The target, a bacterial DUF4440 domain-containing protein (possibly a single domain of it): MQLAQTDLAQLQELEECLWRSDTRFDHEFMDQTLAPDFFEFGRSGRTYRREDTLGAPAQTIHAVLPLRDFAIQLVEANVALVTYRSEVTYGDVVEHGRRSSIWSKSTRGWQLRFHQGTPIPPEIL

The starting design, a 67-residue minibinder: GSELDRAMKAAGLADIFRDRVWLQVDRAAARGATHEELRAPVRKILDRFGVDPASKEPVFRAGEKHL

A model of the two together, with the target as the first chain:
Amino acid sequence: MQLAQTDLAQLQELEECLWRSDTRFDHEFMDQTLAPDFFEFGRSGRTYRREDTLGAPAQTIHAVLPLRDFAIQLVEANVALVTYRSEVTYGDVVEHGRRSSIWSKSTRGWQLRFHQGTPIPPEIL
Amino acid sequence: GSELDRAMKAAGLADIFRDRVWLQVDRAAARGATHEELRAPVRKILDRFGVDPASKEPVFRAGEKHL
Repeated sequence: MQLAQTDLAQLQELEECLWRSDTRFDHEFMDQTLAPDFFEFGRSGRTYRREDTLGAPAQTIHAVLPLRDFAIQLVEANVALVTYRSEVTYGDVVEHGRRSSIWSKSTRGWQLRFHQGTPIPPEIL
Repeated sequence: GSELDRAMKAAGLADIFRDRVWLQVDRAAARGATHEELRAPVRKILDRFGVDPASKEPVFRAGEKHL
């Protein structure tokens, strides 16, 4: 099954919106974009759920865009695996990570179901 | 949630920074760190985010309860 070109562009835009301050902390955008049962694993091994992500205090995100090494793979009809490398600046610290997201397509479009980042330590960059 | 989560939320930390603090607390507990050995890396995170000095102490105290 091939991924349509419009889906490729839409998934990349949606994932990148998660790294822009104005869309990431826009409640209506996030409410539409997160699947009802969305969750993610943090670096501490803790689980963060939909309400944690929706309720996060707004802050500035300094992420490198477009996302590097961006790839999309259909796992099933209407289920996409998105992978990329993130580079995000927090004050004077730059964090690099390998990221994975699972998106599913509904009648309302693609929704994010799962996200996880794995840190890339400086010594292996 | 936990006392530490409540203290961090009160300090204005978004989930990503709260998760970073948890990582430091878990590592400190695993290695039997002293209170100051916990406070130092947590302070760096709180300073980076610009947390008000008065809000830092509740975060430190709550984190130390995990040691």

The site spanned target strands carrying Glu40, Arg46, Tyr48, Tyr90 and Glu95, a helical stretch with Asp52 and Thr53, and loops including Arg43–Ser44 and Ala56–His62. The binder faced it with helix 2, the loop leading into that helix, and part of helix 3. No experiments stand behind the structures or binding outcomes described here; all are predictions.

In step 1, F17N/R48Y sent computed binding far below that of the starting design. The binder's Phe17, in helix 2, had rested against target Gln59 and Tyr90, while its Arg48, in helix 3, lay along target Tyr90, Gly91 and Val93 and formed a salt bridge with Asp92. The variant could not be placed reliably, and this step alone could not separate the two substitutions. The start remained the running best.

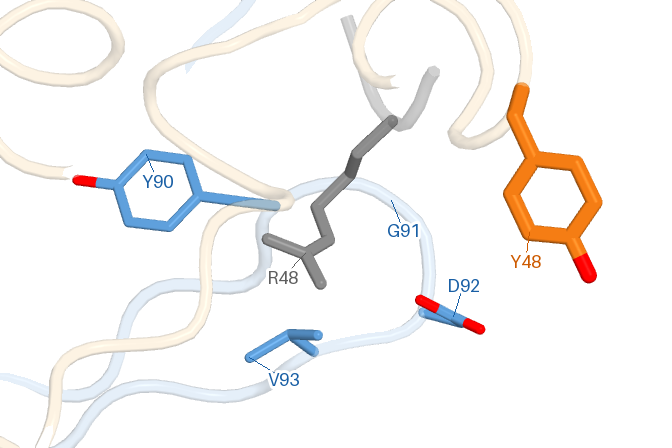
R48Y overlaid on the earlier pose near target Tyr90, Gly91, Asp92 and Val93, with the old side chain gray, the new one orange and target residues blue. The close-ups each come from a single predicted structure, whose polar contacts are dashed; a bond that most other predictions lack is treated as absent in the text.

Step 2, L13S, made the design much less likely to bind, by the model. Leu13, in the binder's loop, had only grazed target Pro57, yet with serine there no dependable complex emerged. So faint a contact does not explain the loss.

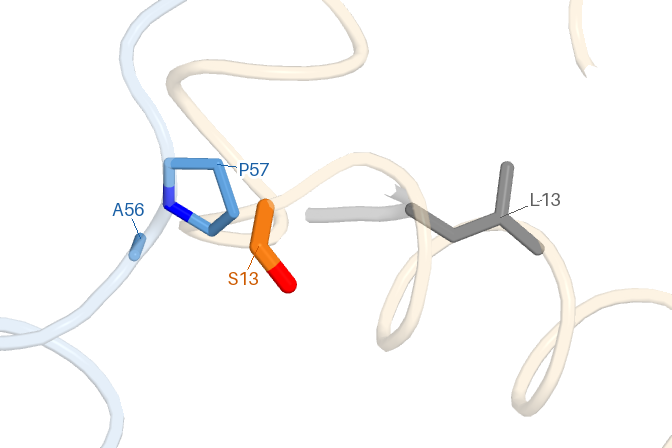
L13S overlaid on the earlier pose, beside target Ala56 and Pro57.

With A14Q in step 3, computed binding fell steeply. Ala14, in the same binder loop, had brushed target Pro57 and Gln59, and the variant had no clear binding mode. A long glutamine may have been hard to accommodate against the target's loop.

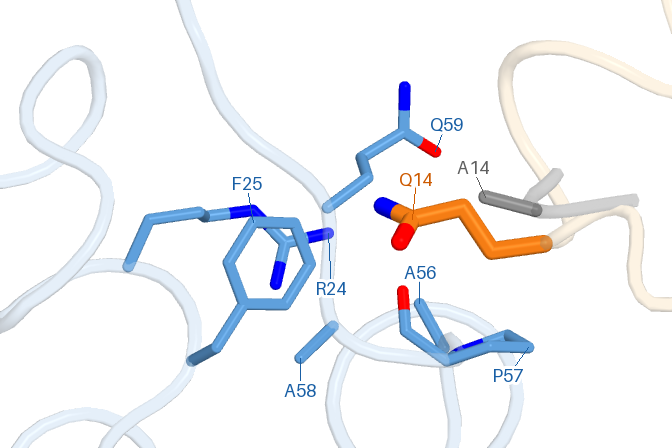
A14Q on the earlier pose, among target Arg24, Phe25, Pro57 and Gln59.

Step 4 introduced D15Y/R20Y in helix 2, and computed binding went down. Binder Asp15 had touched target Tyr48 and sat near the like-charged Glu40; tyrosine hydrogen-bonded to Glu40 and lay against Tyr48, Asp52 and Thr53. At binder position 20, tyrosine removed a positive charge near target Arg43 and Arg99 and met Tyr90, but replaced the salt bridge to Glu95 with a hydrogen bond. Losing that ion pair may have outweighed the gains, though neither substitution was tested alone.

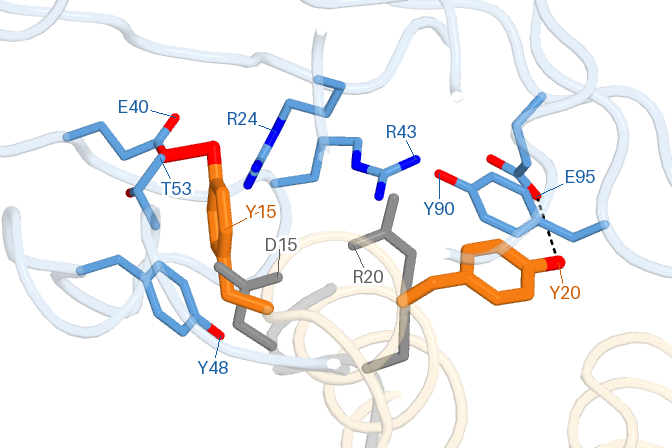
D15Y/R20Y with target Glu40, Arg43, Tyr48, Tyr90 and Glu95.

A14V, in step 5, left the design far less likely to bind, by the model. Alanine's light touch on target Pro57 and Gln59 gave way to an uncertain placement of the whole binder. Valine branches close to the backbone, which perhaps suited neither the binder's loop nor the space beside it.

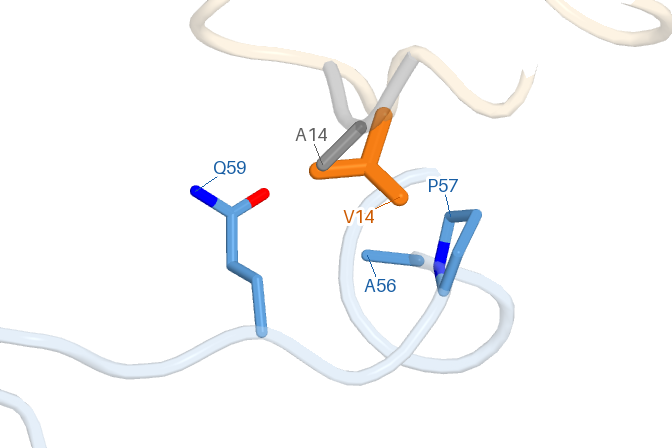
A14V on the earlier pose, next to target Ala56, Pro57 and Gln59.

In step 6, F17S raised computed binding. The binder gave up the ring that had leaned on target Gln59 and Tyr90, and the serine hydrogen-bonded to Gln59 instead. Binder Ala14 also settled against target Ala56. A small hydroxyl plausibly suited the glutamine's polar amide and let the two loops draw closer. This variant became the running best.

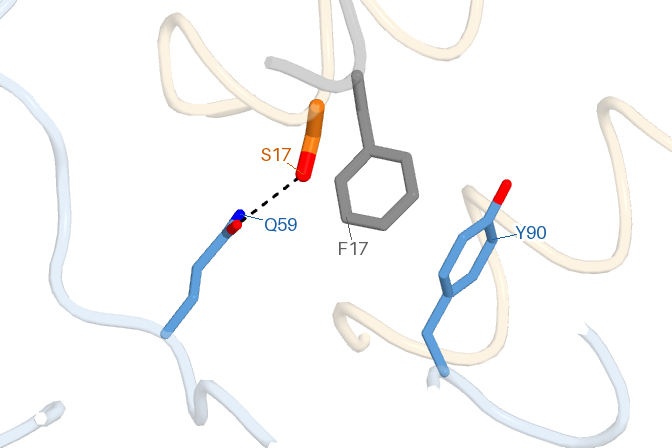
F17S with target Gln59 and Tyr90.

Step 7 added R48Y to that design, and computed binding dropped sharply. Binder Arg48 had been lying against target Tyr90 and Gly91, and the tyrosine variant gave no trustworthy arrangement. In this background, a rigid ring apparently could not stand in for the flexible, charged arginine. The substitution was not kept.

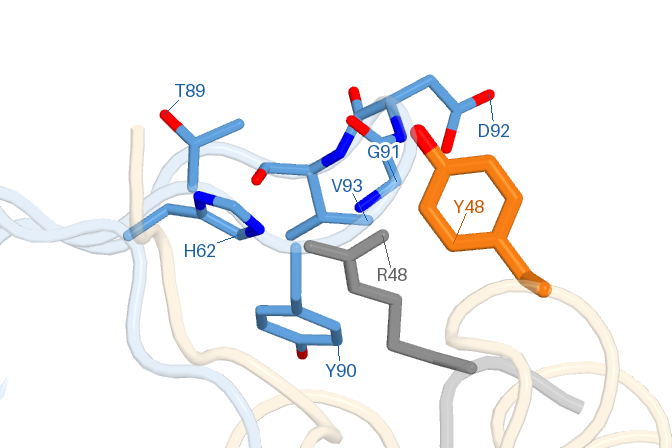
R48Y overlaid on the earlier pose, near target His62, Tyr90, Gly91 and Asp92.

After D15H/F49A in step 8, the design was more likely to bind, by the model. In the running best, binder Asp15 had paired with target Arg24 and hydrogen-bonded to Thr53, but still lay near the negative Glu40. Histidine gave up those bonds, hydrogen-bonded to Glu40 and nestled against target Tyr48, Asp52 and Thr53. In helix 3, binder Phe49 had touched target Gln59, whereas alanine made no lasting contact. The binder also lost Ala14's contact with target Ala56 and Ser17's bond to Gln59. Turning a repulsion into a hydrogen bond is a plausible source of the gain, but removing the bulky phenylalanine may also have mattered. Both substitutions were carried forward.

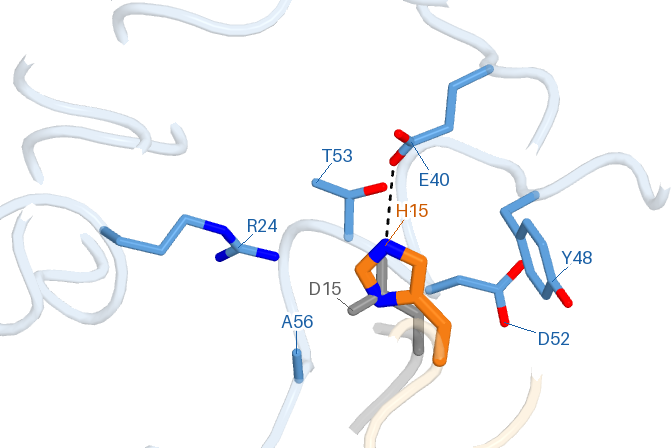
D15H among target Arg24, Glu40, Tyr48, Asp52 and Thr53.

Step 9, D19I, brought computed binding down a long way. From helix 2, binder Asp19 had fitted against target Gly42 and hydrogen-bonded to the backbone of Arg43 and Ser44 and the side chains of Ser44 and Tyr48. An isoleucine side chain can make none of those bonds, which probably explains why the variant found no settled position.

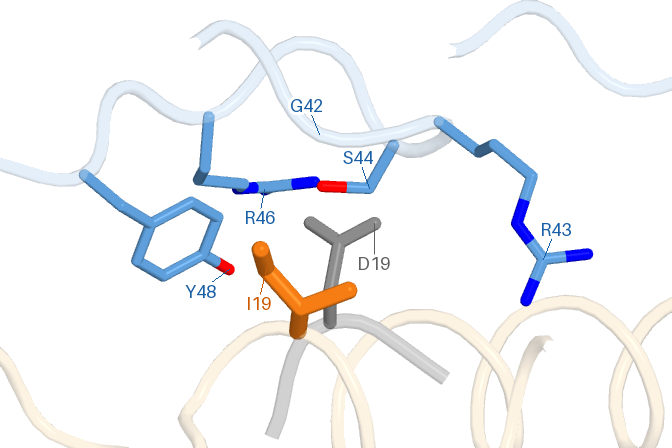
D19I on the earlier pose, with target Gly42, Arg43, Ser44 and Tyr48.

W22Y, in step 10, made binding much less likely, by the model. Binder Trp22, also in helix 2, had lain against target Arg46, and the variant could not be positioned with any certainty. Tryptophan's broad, electron-rich face is a good partner for arginine, and tyrosine's smaller ring may have covered too little of it.

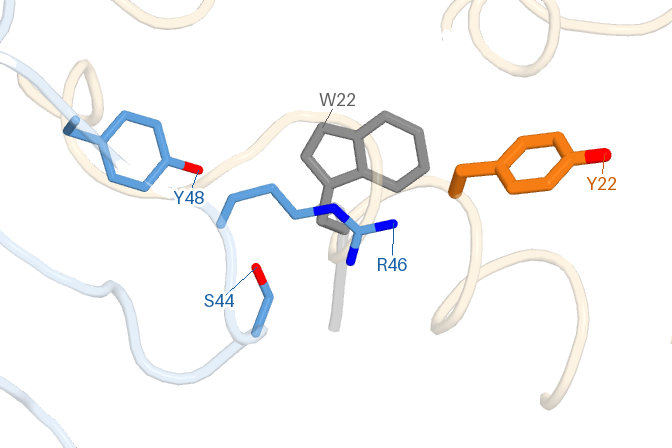
W22Y on the earlier pose, beside target Ser44, Arg46 and Tyr48.

Step 11 tried W22L, and computed binding again fell heavily. No reliable complex was obtained. Leucine is hydrophobic but has no aromatic face to offer target Arg46, so the two replacements together suggested a need for the size and shape of tryptophan itself.

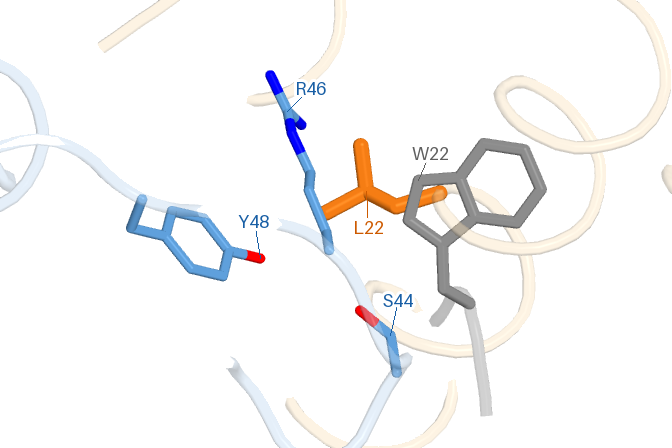
W22L with target Ser44, Arg46 and Tyr48.

With R18Y/R20E in step 12, the design became far less likely to bind, by the model. Both helix 2 arginines had formed salt bridges, Arg18 with target Asp52 and Arg20 with target Glu95. The substitutions removed one positive charge and reversed the other, and the binder's placement became uncertain. Poorer charge matching is the likely cause, although the share of each is unknown.

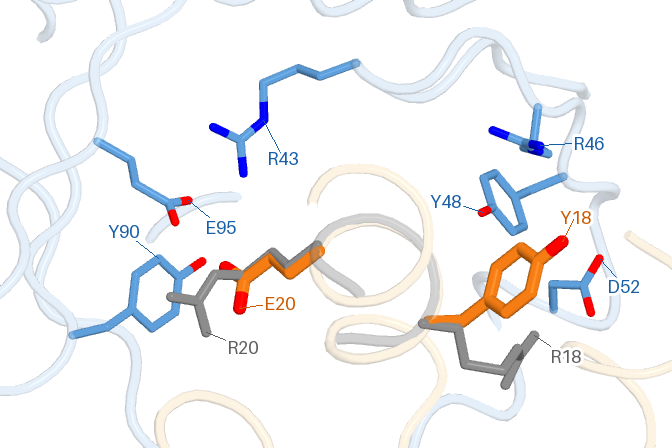
R18Y/R20E overlaid on the earlier pose, near target Arg43, Asp52, Tyr90 and Glu95.

In step 13, A14N moved computed binding up. Where binder Ala14 had only skimmed the target's loop, asparagine sat against Ala56 and Pro57 and hydrogen-bonded to the Pro57 backbone and to Gln59. Binder His15 gained a bond to the backbone of target Asp52, and binder Ile16 met target Gln59. A short amide seemed to have a reach and polarity that glutamine and valine did not combine, though those were tried in the starting background. Asn14 joined the running best.

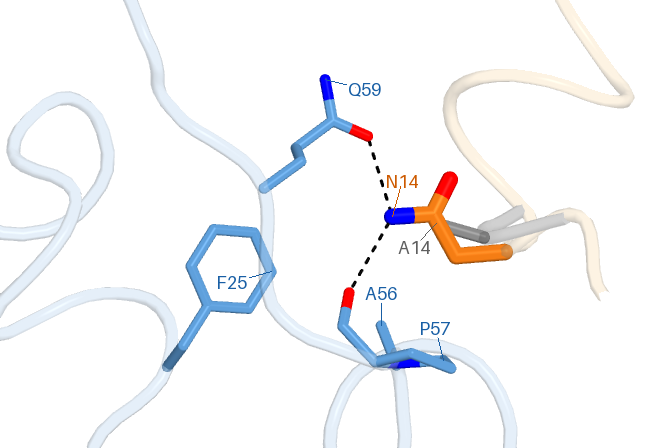
A14N with target Phe25, Ala56, Pro57 and Gln59.

Step 14 paired R20Y/L23Q in helix 2, and computed binding went down markedly. Binder Tyr20 stayed against target Tyr90 and hydrogen-bonded to Arg43, but the salt bridge to Glu95 was gone. Binder Leu23 had covered target Arg43, Ser44 and Pro119, which glutamine hardly reached, and binder Ile16 left target Gln59. New contacts from binder Ser17, Lys44 and Arg48 to target Gln59, Asp92 and His62, respectively, did not compensate. The lost ion pair, the looser packing or both could have been responsible.

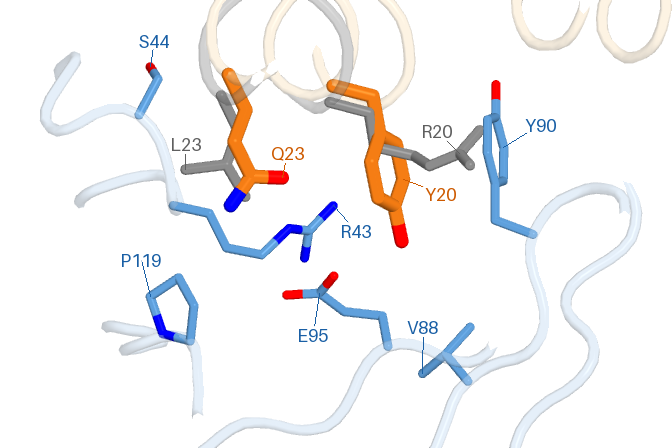
R20Y/L23Q among target Arg43, Ser44, Tyr90, Glu95 and Pro119.

N14E/I16V, in step 15, left the design much less likely to bind, by the model, and without a well-defined position on the target. Glutamate is longer than binder Asn14 and, when charged, cannot donate a hydrogen bond to the backbone of target Pro57. Valine shortened the helix 2 side chain that had touched target Gln59. Either change may have contributed, and neither was kept.

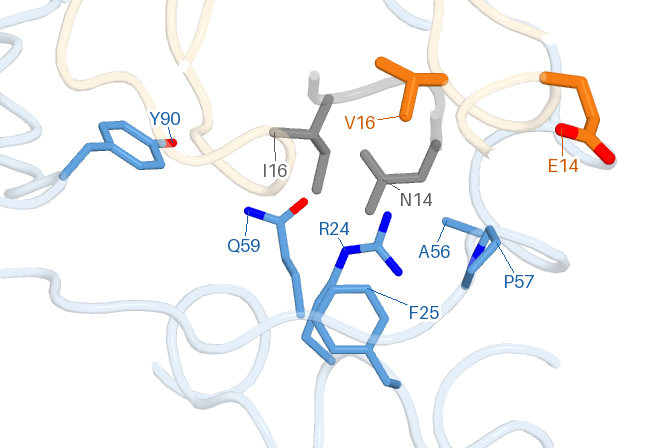
N14E/I16V on the earlier pose, near target Ala56, Pro57, Gln59 and Tyr90.

Step 16 returned to R48Y, and computed binding went up. Binder Arg48 had rested on target Tyr90 and Gly91; the tyrosine lay against Gln59, His62 and Tyr90 and hydrogen-bonded to the backbone of Thr60. Binder Ser17 regained its bond to target Gln59 as Ile16 lost contact there, and binder Lys44 met target Val93. Binder Arg27 replaced Arg20 as the like charge near target Arg43. Since step 7, where the same substitution fared badly, the design had acquired D15H, F49A and A14N. Removing the neighbouring Phe49 may have freed room beside target Gln59, but no variant isolated that effect. The tyrosine was carried forward.

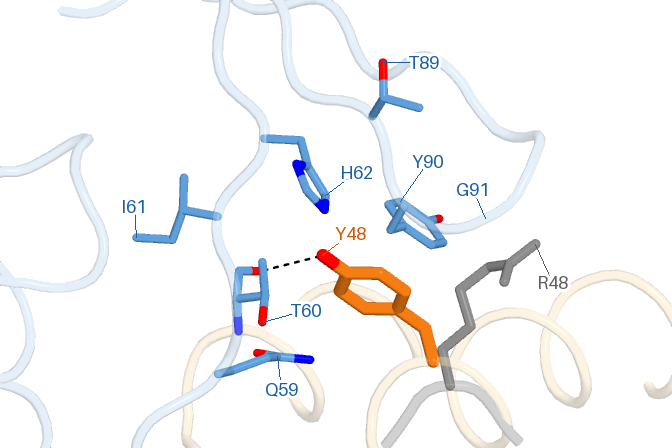
R48Y with target Gln59, Thr60, His62 and Tyr90.

In step 17, I45F made the design less likely to bind, by the model. Both side chains met target Tyr90 from helix 3. With phenylalanine, however, binder Tyr48 lost its contacts with target Gln59 and Thr60 and touched Gly91 instead, while binder Lys44 left target Val93. The larger ring seemed to displace its neighbours without gaining a partner of its own, and Ile45 was retained.

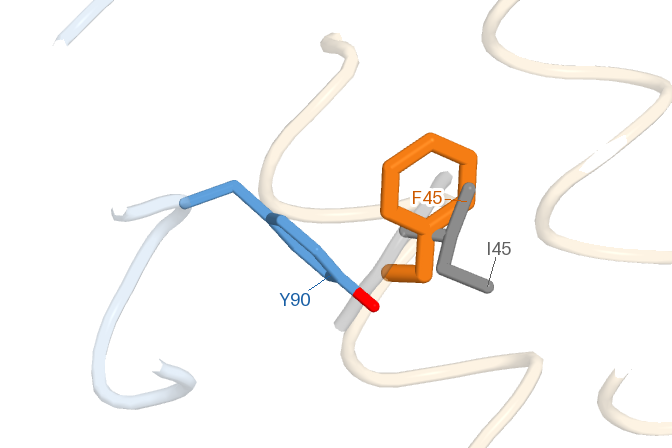
I45F beside target Tyr90.

The best design overall carried A14N/D15H/F17S/R48Y/F49A and was far more likely to bind than the start, by the model: GSELDRAMKAAGLNHISRDRVWLQVDRAAARGATHEELRAPVRKILDYAGVDPASKEPVFRAGEKHL

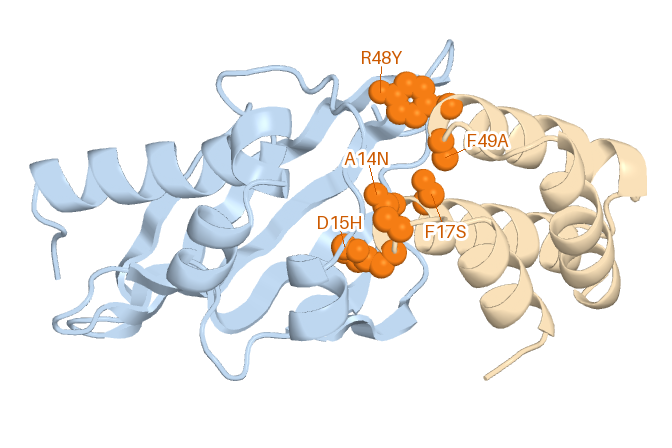
The whole final complex, with the target pale blue, the binder pale orange and the side chains that differ from the start as orange spheres.

Against this target, the predictions favored a helix 2 with Asp19 hydrogen-bonded into the target's Arg43–Ser44 loop, and with Trp22 and Asp26 offering target Arg46 a broad ring and an opposite charge. They also favored keeping binder Arg18 and Arg20 across from target Asp52 and Glu95, and binder Leu23 against target Arg43 and Ser44, although these were only changed in pairs. Compact polar side chains suited the start of the interface: binder Asn14 for target Pro57 and Gln59, Ser17 for Gln59, and His15, introduced together with Ala49, for Glu40. On helix 3, the preference was for Ile45 against target Tyr90 and a tyrosine at 48 reaching the backbone of target Thr60, the latter only once Asn14, His15 and Ala49 were in place.

The predictions weighed against serine at binder position 13, glutamine or valine at 14, a hydrophobic replacement for Asp19, smaller side chains at 22 and phenylalanine at 45. Every variant that gave up the salt bridge between binder Arg20 and target Glu95 also had lower computed binding.